# Nanobody design against ribosomal protein uS2c

The nanobody covers a mostly helical surface of small ribosomal subunit protein uS2c (rps2) from Bigelowiella natans, where aromatic and aliphatic side chains lie among lysines and glutamates. Nothing here is measured: structures and outcomes alike are computed predictions.

Target: MNFELKNFNTIRINKNQTILIKTTNLENSSKEDTYQFILKMLKAGVHFGHKIKKWNPKMSPFIYQKLQGIHIIDIIQSYTYLKKACKLVYSKSLTDNYNTFLFVGTKKQSPIPNSIFYHASRCNSFYINNKWLSGMLTNWENTTRSINTLKYLKVYQKTNMFSKLSMKTHSIIDKKKNRLEKYFGGIQNMTSLPSTVILVGQHNEITASKECRKLGINNITILDTDCNPEFVDLFIPANDDSSSSLNLILGELQVAINIGRQKFCENLKTWKNSSSILKQI

Starting nanobody: EVQLVESGGGLVQPGGSLRLSCAASGSTFSDNYMAWYRQAPGKGRELVAGIYSDDSTSYADSVKGRFTISRDNAKNTLYLQMNSLRPEDTAVYYCARDDYTWGSYRYTDHWGQGTLVTVSS

The predicted pose of the binder on its target:
């Protein structure tokens, strides 16, 4: 039997024929696609920063101008850094390890917690959107114990033994379970530390950022004009207050992760078929 | 077009070392995801090591501490240093490069033809 890896990839990429043809033509049209995406970013308000007084001077290279008392973020740099971030998370999603990504954003009375939950859920990733407890990553053994307690209580509440307990004991167990669900529900199926953390709202998540640095976990952060770029490994200079800006940026990260995971699943099918054909050696 | 050519495979005794090389040609220099995969006879292909666009690395548990992935972007070459080789490391080793185009949501794989590594007494 005559296999070539290029033939496998061509067959997988060429499943609709349009993918191969579009790949060969895409570089010739990429400037127009770039322009259209930048317009989409402008429409989403990605470029609107905070009030001039609240800025961090270290964000100066990423500010285009001042307008009506606020800083306007350089949208070209926002685009460039978003492109780099999407390429990176795509590459890191080429695995069957679901523990790779953790989305973090807990700022109350902002669109951050809901956007974090929405996008993490839609790429089979984990999230912390209520409160970051000190040591959630650096004290992983304690975090794992809390996760296991949460799982145990969920099962226990469905047992006959639980149904026989007093109303007072029911309430105590319910309160404990609800507290654990509040803080650990988004990571209850994590079995190991993540390799990449996506943060929104640097000021609210400084403890998480420090834990990532201590553990050598990659930190991708959306940085508004009031943030410090020195604390992150890869950042996207962008508006972090607007629902439309957050959903555009997190949505692109979500899509990149899903594409990489889909590709890995397709590769596994191809490799399993090759393995069954090649068993004779 | 991108072409990948592996070299450095061969026969080695247990505990020995080999260095695999993968020369890439035919494309612009870029920091794409590159990886080494291996396929033992009768088994599925598995990831051995990867190097990401930010030069961070990942390794399969079976090779951690023994194998080191690296690349030289000026020479457009990917390396796999394999130390403390074991008979279970016997496989055809493949170099791979993944080109992802953000915006159009498309990807293109490039694979080498493979180089055989045999670890036996």
């Amino acid at each position: 039997m005559n296999f070539e890896l290029k033939n496998f990839n061509t067959i997988r990429i060429n499943k609709n024929q349009t993918i191969l043809i579009k790949t060969t033509n895409l570089e010739n049209s990429s400037k127009e696609d770039t322009y259209q995406f930048i317009l989409k970013m402008l429409k989403a308000g990605v470029h609107f920063g905070h009030k001039i007084k609240k800025w961090n001077p270290k964000m100066s290279p990423f500010i285009y101008q001042k307008l009506q008392g606020i800083h306007i973020i350089d949208i070209i740099q926002s685009y460039t850094y978003l492109k780099k971030a999407c390429k990176l998370v795509y590459s890191k999603s080429l695995t069957d390890n679901y523990n790779t990504f953790l989305f973090v954003g807990t700022k109350k009375q902002s669109p951050i917690p809901n956007s974090i939950f929405y996008h993490a859920s839609r790429c089979n990733s984990f999230y912390i959107n209520n409160k970051w407890l000190s040591g959630m990553l650096t004290n992983w053994e304690n975090t794992t114990r809390s996760i296991n307690t949460l799982k145990y209580l969920k099962v226990y509440q469905k047992t006959n033994m639980f149904s026989k307990l007093s109303m007072k004991t029911h309430s105590i167990i319910d309160k404990k379970k609800n507290r654990l669900e509040k803080y650990f529900g988004g990571i209850q199926n994590m079995t190991s530390l993540p390799s990449t953390v996506i943060l929104v709202g640097q000021h609210n998540e400084i403890t998480a950022s420090k834990e990532c640095r201590k553990l050598g976990i990659n930190n991708i952060t959306i940085l508004d004009t009031d943030c410090n770029p020195e604390f992150v490994d890869l950042f996207i200079p962008a508006n972090d207050d607007s629902s439309s800006s957050l959903n555009l940026i997190l949505g692109e990260l979500q899509v990149a992760i899903n594409i990489g995971r889909q590709k890995f699943c397709e590769n596994l099918k191809t490799w399993k078929n090759s393995s069954s054909i090649l068993k004779q050696i | 077009e991108v072409q990948l050519v592996e070299s450095g495979g061969g026969l080695v005794q247990p505990g020995g070392s080999l260095r695999l090389s993968c020369a890439a040609s035919g494309s612009t220099f870029s920091d794409n995801y590159m990886a080494w995969y291996r396929q033992a006879p009768g088994k599925g292909r598995e990831l051995v090591a990867g190097i990401y666009s930010d030069d961070s690395t990942s390794y399969a548990d079976s090779v951690k501490g023994r194998f080191t992935i690296s690349r030289d972007n000026a020479k457009n070459t990917l390396y796999l240093q394999m130390n403390s080789l074991r008979p279970e490391d016997t496989a055809v080793y493949y170099c791979a490069r993944d080109d992802y185009t953000w915006g159009s949501y498309r990807y293109t794989d490039h694979w080498g033809q493979g180089t055989l590594v045999t670890v036996s007494s």

Numbering is sequential along each chain and follows no antibody scheme. At the start, CDR3 supplies most of the interface. Its Trp102 lies against target Phe37, Tyr79 and Leu82, while its Tyr100, Tyr105 and Tyr107 gather around target Ile259. CDR1 and CDR2 cover the target from Leu88 to Leu94, and the framework meets target Trp271.

1. Affinity after Tyr105Phe is predicted to stand below that of the running best, the starting design. This CDR3 tyrosine hydrogen-bonds to target Glu252. Phenylalanine lacks the hydroxyl and loses that bond, though it keeps target Val255 and Ile259 and reaches Phe8 and Ile21. The binder shifts, and its Tyr107 loses a hydrogen bond to target Glu266. Position 105 appears to need a polar partner for the glutamate.

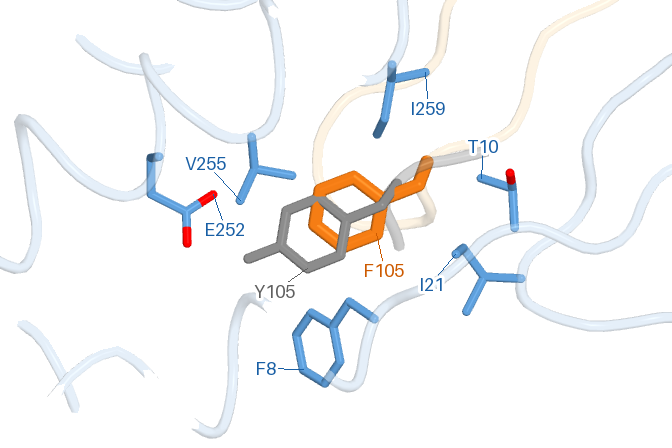
Tyr105Phe near target Glu252, Val255 and Ile259, with the old side chain gray, the new one orange and target residues blue. The close-ups each come from a single predicted structure, whose polar contacts are dashed; some don't hold up in repeat predictions, and the text doesn't count them.

2. Ser27Phe with Ser53Pro is computed to be slightly unfavorable for binding. CDR1 position 27 has no lasting target contact with either side chain. In CDR2, serine grazes target Leu88, and proline grazes both Leu88 and Ser91. As the binder moves, its Asp54 hydrogen-bonds to target Asn218, its Asp99 pairs with target Lys87, and its Tyr100 meets target Cys86. These gains do not explain the decline, and the mutant is dropped.

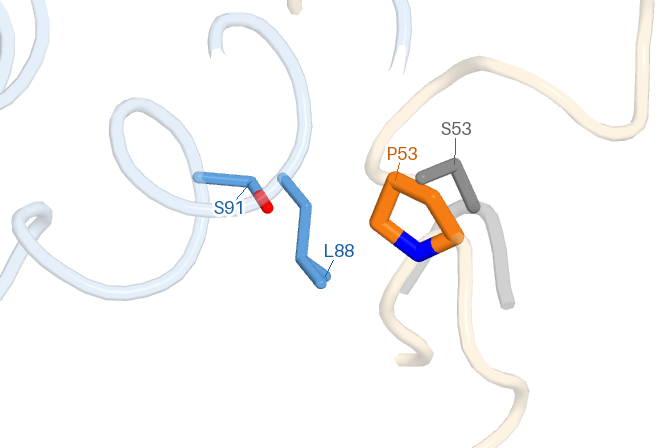
Ser53Pro beside target Leu88 and Ser91.

3. Should Ser27Phe and Thr108Glu be made, recognition of the target is expected to continue about unaltered. Neither position, in CDR1 and CDR3 respectively, engages the target before or after. A shift again brings the Asp54 and Asp99 contacts of mutant 2 and sets framework Gln39 against target Leu278, without net benefit. The starting design stays.

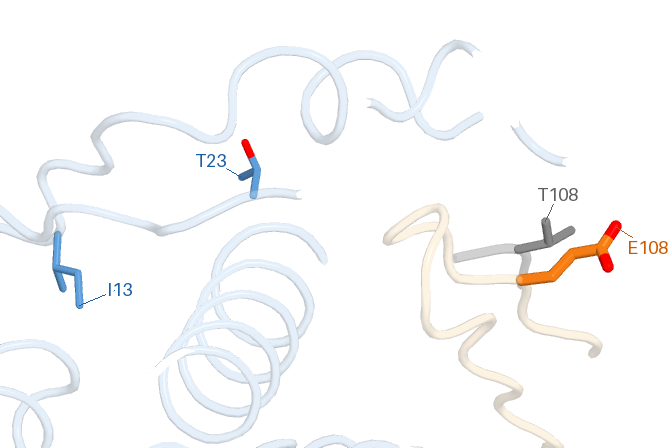
Thr108Glu with target Ile13 and Thr23.

4. Predicted affinity after Ser27Phe and Asn32Asp stands about level with that of the running best, which is retained. In CDR1, Asn32 only brushes target Lys87, whereas aspartate forms a salt bridge with it. Binder Phe27 remains unengaged, and Asp54 again bonds to target Asn218. The new charge pair may only repay the cost of shedding water.

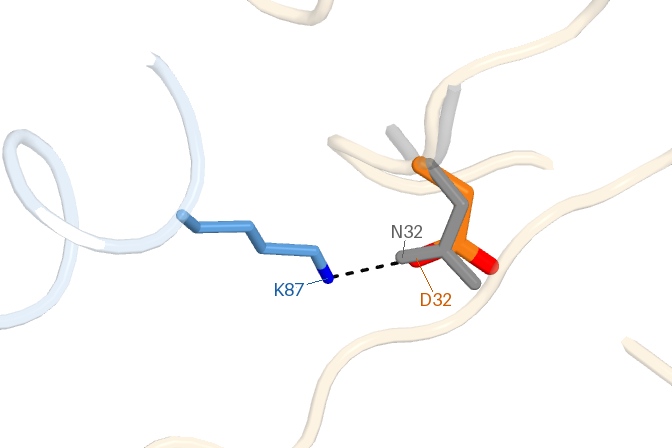
Asn32Asp beside target Lys87.

5. Ser27Phe with Asn32Ala is modelled as favorable for binding and becomes the running best. Alanine gives up the faint touch on target Lys87, and neither new side chain holds a contact. The binder shifts and gains the Asp54, Asp99 and Tyr100 contacts also seen in mutant 2, so those alone cannot explain the improvement. Comparison with mutant 4 favors alanine over aspartate at 32, perhaps because it leaves target Lys87 to binder Asp99.

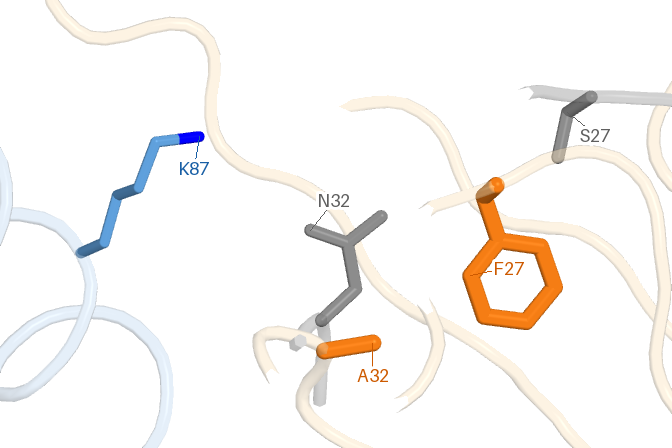
Asn32Ala and Ser27Phe with target Lys87.

6. With Ala32Asn and Arg97Ala, recognition is predicted to deteriorate, and neither swap is kept. Asn32 again brushes target Lys87, while position 97, at the base of CDR3, has no stable target contact in either form. The binder moves, its Asp99 and the backbone of its Tyr100 lose their bonds to Lys87, and Tyr100 leaves target Cys86. Arg97 may support the loop's shape, but it is not changed alone.

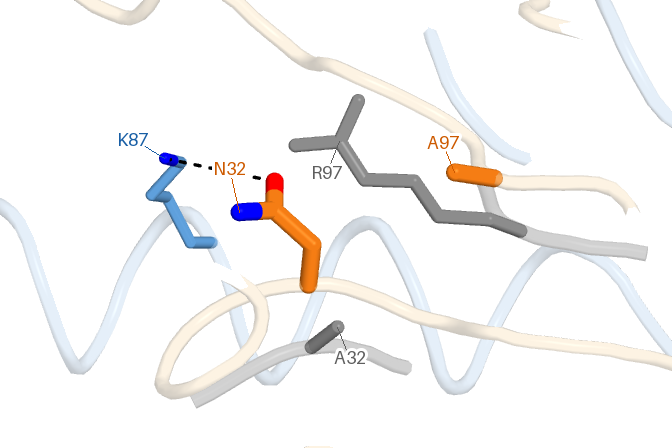
Ala32Asn and Arg97Ala with target Lys87.

7. Computed affinity after Ala32Asn and Gly50Ser stands roughly level with that of the running best, still mutant 5. Neither position 32 nor CDR2 position 50 holds the target before or after. A shift costs the hydrogen bonds from binder Tyr100 to target Lys87 and from binder Tyr107 to target Glu266, with no evident penalty. Since Asn32 is tolerated here, Arg97Ala is the likelier cause of the decline in mutant 6.

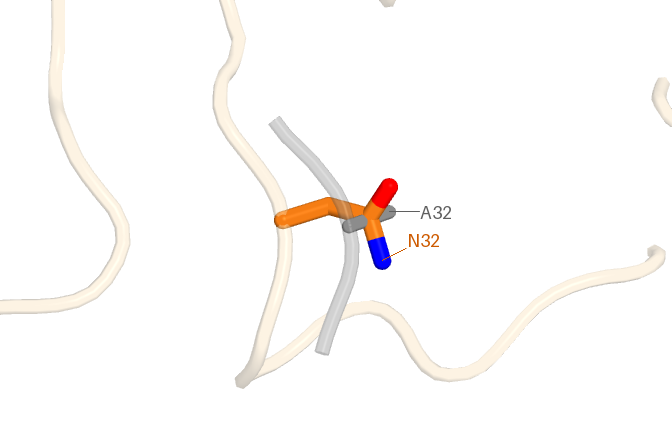
Ala32Asn, with no target residue near enough to draw.

8. Ser58Arg with Tyr105His is predicted to be favorable for binding, and both swaps are carried forward. In CDR2, arginine forms a salt bridge with target Asp96, where the short serine has no partner. Histidine keeps tyrosine's hydrogen bond to target Glu252 and its contact with Val255, but leaves Ile259. Binder Tyr33 and Tyr52 pick up target Thr95, while binder Asp98 loses its salt bridge to target Lys263. Longer reach at 58 and a smaller polar ring at 105 could each contribute.

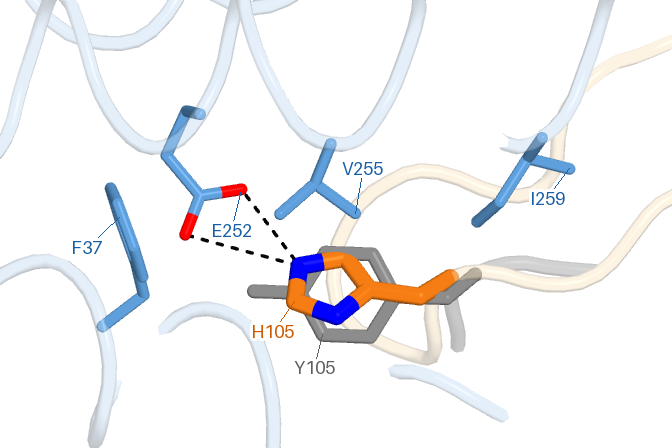
Tyr105His among target Phe37, Glu252, Val255 and Ile259.

9. Should Gly50Ala, Arg58His and Gly103Leu be made, modelled recognition will remain much the same. Ala50 gains a light touch on target Thr95, and His58 exchanges the Asp96 salt bridge for a hydrogen bond to the Thr95 backbone. In CDR3, Leu103 rests against target Asp33, Thr34, Phe37 and Tyr79, none of which glycine engages. Binder Asp54 loses target Asn218. Gains and losses may cancel, and mutant 8 remains the running best.

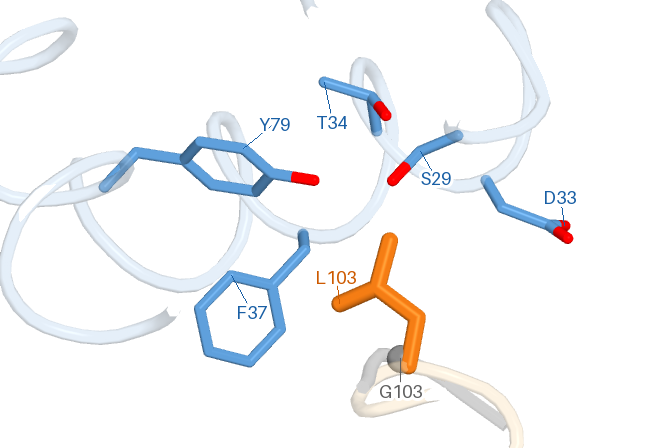
Gly103Leu with target Asp33, Thr34, Phe37 and Tyr79.

10. Affinity after Ala32Asn, Arg58His and Thr101Glu is expected to stand about level with that of the running best, and none is kept. Position 32 and CDR3 position 101 stay free of the target. His58 leans on target Thr95 in place of arginine's salt bridge to Asp96. Together with mutant 9, this suggests that the bridge is dispensable when residue 58 still reaches this target loop.

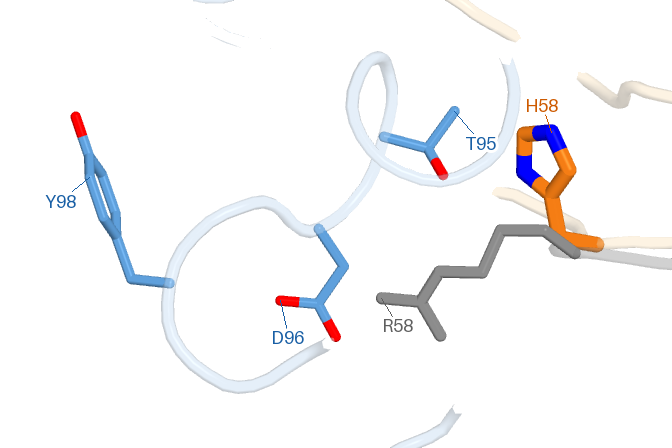
Arg58His near target Thr95, Asp96 and Tyr98.

11. Combining Ala32Glu, Arg58Ser and His105Tyr is computed to be unfavorable for binding, so mutant 8 stays. Glu32 gains a salt bridge with target Lys87, Ser58 loses target Asp96, and Tyr105 retains the bond to target Glu252. The binder shifts, parting its Tyr33 from target Thr95 and breaking its Tyr100 backbone bond to Lys87. Undoing both swaps of mutant 8 is a plausible cause, though Glu32 may share the blame.

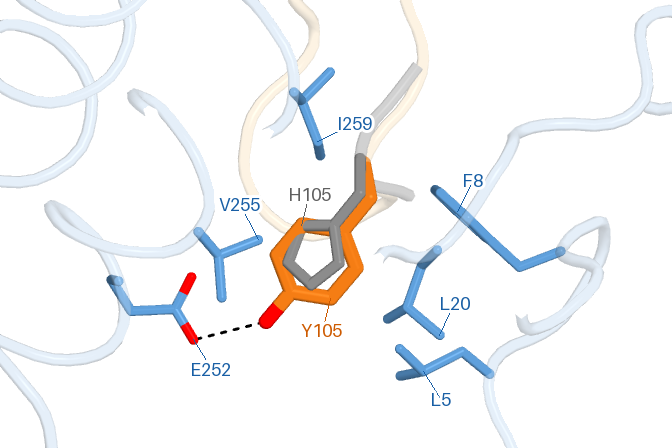
His105Tyr near target Glu252, Val255 and Ile259, with Leu5, Phe8 and Leu20 also drawn.

12. With Ser53Asn and Thr101Glu, recognition is predicted to continue essentially unaltered. Where serine skims target Leu88, Asn53 settles against Leu88 and Lys84 and hydrogen-bonds to the Lys84 backbone. Glu101, like threonine, finds no steady partner. The added contacts bring no clear gain in this pairing, and the running best is unchanged.

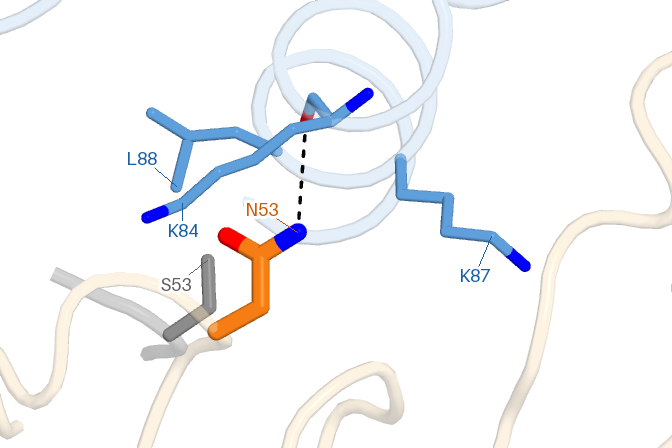
Ser53Asn beside target Lys84, Lys87 and Leu88.

13. Modelled affinity after Ala32Thr, Arg58Ser and His105Tyr stands below that of the running best, and the mutant is dropped. Position 32 stays out of contact, Ser58 gives up target Asp96, and Tyr105 still bonds to target Glu252. The shifted binder regains the salt bridge from its Asp98 to target Lys263, but its Tyr33 and Tyr52 lose target Thr95 and its Tyr100 slips off target Lys87. The echo of mutant 11 points to the shared reversions, without separating 58 from 105.

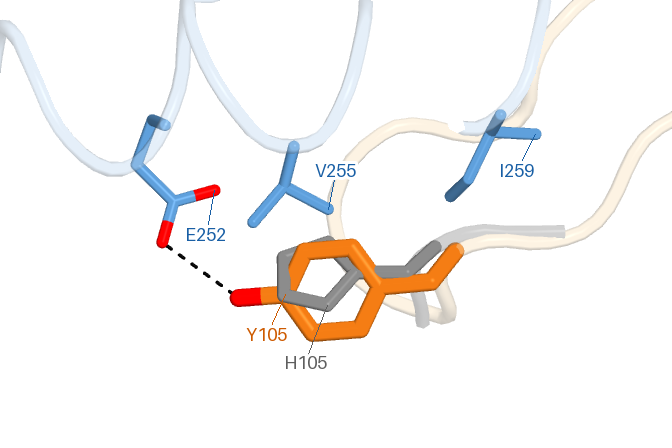
His105Tyr with target Glu252, Val255 and Ile259.

14. Ser30Asp, Ser53Asn and Ser104Arg together are predicted to be favorable for binding, and all are kept. CDR1 position 30 remains unengaged, while Asn53 again bonds to the backbone of target Lys84. In CDR3, Arg104 replaces a partnerless serine, hydrogen-bonding to target Ser29 and forming a salt bridge with target Asp33. Binder Tyr52 gains target Leu88, while binder Asp54, Ser56 and Tyr100 lose hydrogen bonds to target Asn218, Lys92 and Lys87 respectively. Given mutant 12, Arg104 is the likeliest contributor, although no mutant isolates it.

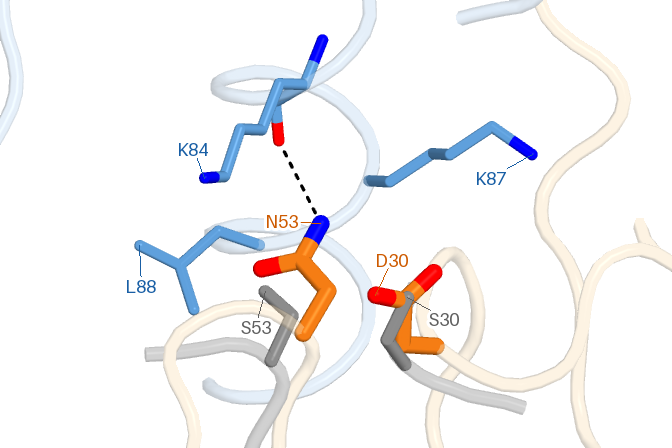
Ser53Asn and Ser30Asp with target Lys84, Lys87 and Leu88.

Mutant 14 is the overall best, with a confidently modelled interface and predicted binding far better than at the start. It carries Ser27Phe, Ser30Asp, Asn32Ala, Ser53Asn, Ser58Arg, Ser104Arg and Tyr105His.

Final nanobody: EVQLVESGGGLVQPGGSLRLSCAASGFTFDDAYMAWYRQAPGKGRELVAGIYNDDSTRYADSVKGRFTISRDNAKNTLYLQMNSLRPEDTAVYYCARDDYTWGRHRYTDHWGQGTLVTVSS

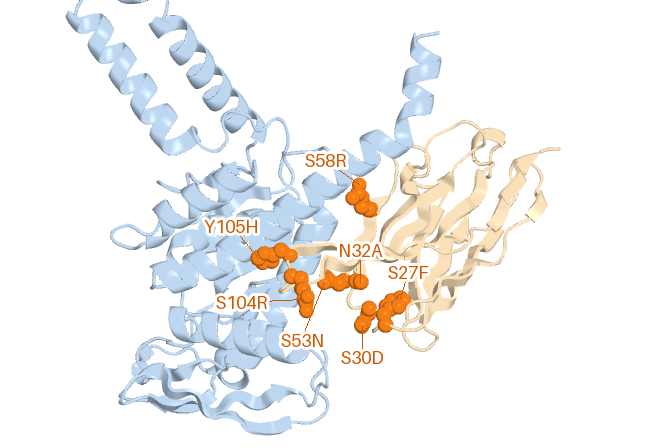
The whole final complex, with the target pale blue, the binder pale orange and side chains that differ from the start as orange spheres.

The predictions favor a binder with an aromatic CDR3 core: Trp102 against target Phe37, Tyr79 and Leu82, and Tyr100 and Tyr107 against target Tyr90. Around it, binder Asp98 and Asp109 pair with target Lys263, and Asp99 with target Lys87. Binder Tyr33 and Tyr52 cover target Ser91, and framework Tyr37, Arg45 and Trp111 hold target Trp271. These binder residues are never swapped, so their importance is inferred from contacts.

Among the varied positions, the favored combinations place a hydrogen-bonding ring at 105 toward target Glu252, arginine at 104 toward target Asp33, and asparagine at 53 toward target Lys84. Position 58 suits arginine or histidine, long enough to reach the target loop from Leu94 to Asp96; in the final model, Arg58 bonds to the Leu94 backbone. The predictions disfavor phenylalanine at 105, the joint return to Ser58 and Tyr105 and, less certainly, proline at 53 or loss of Arg97. An acid at 32 pairs with target Lys87, yet neither mutant carrying one improves predicted binding.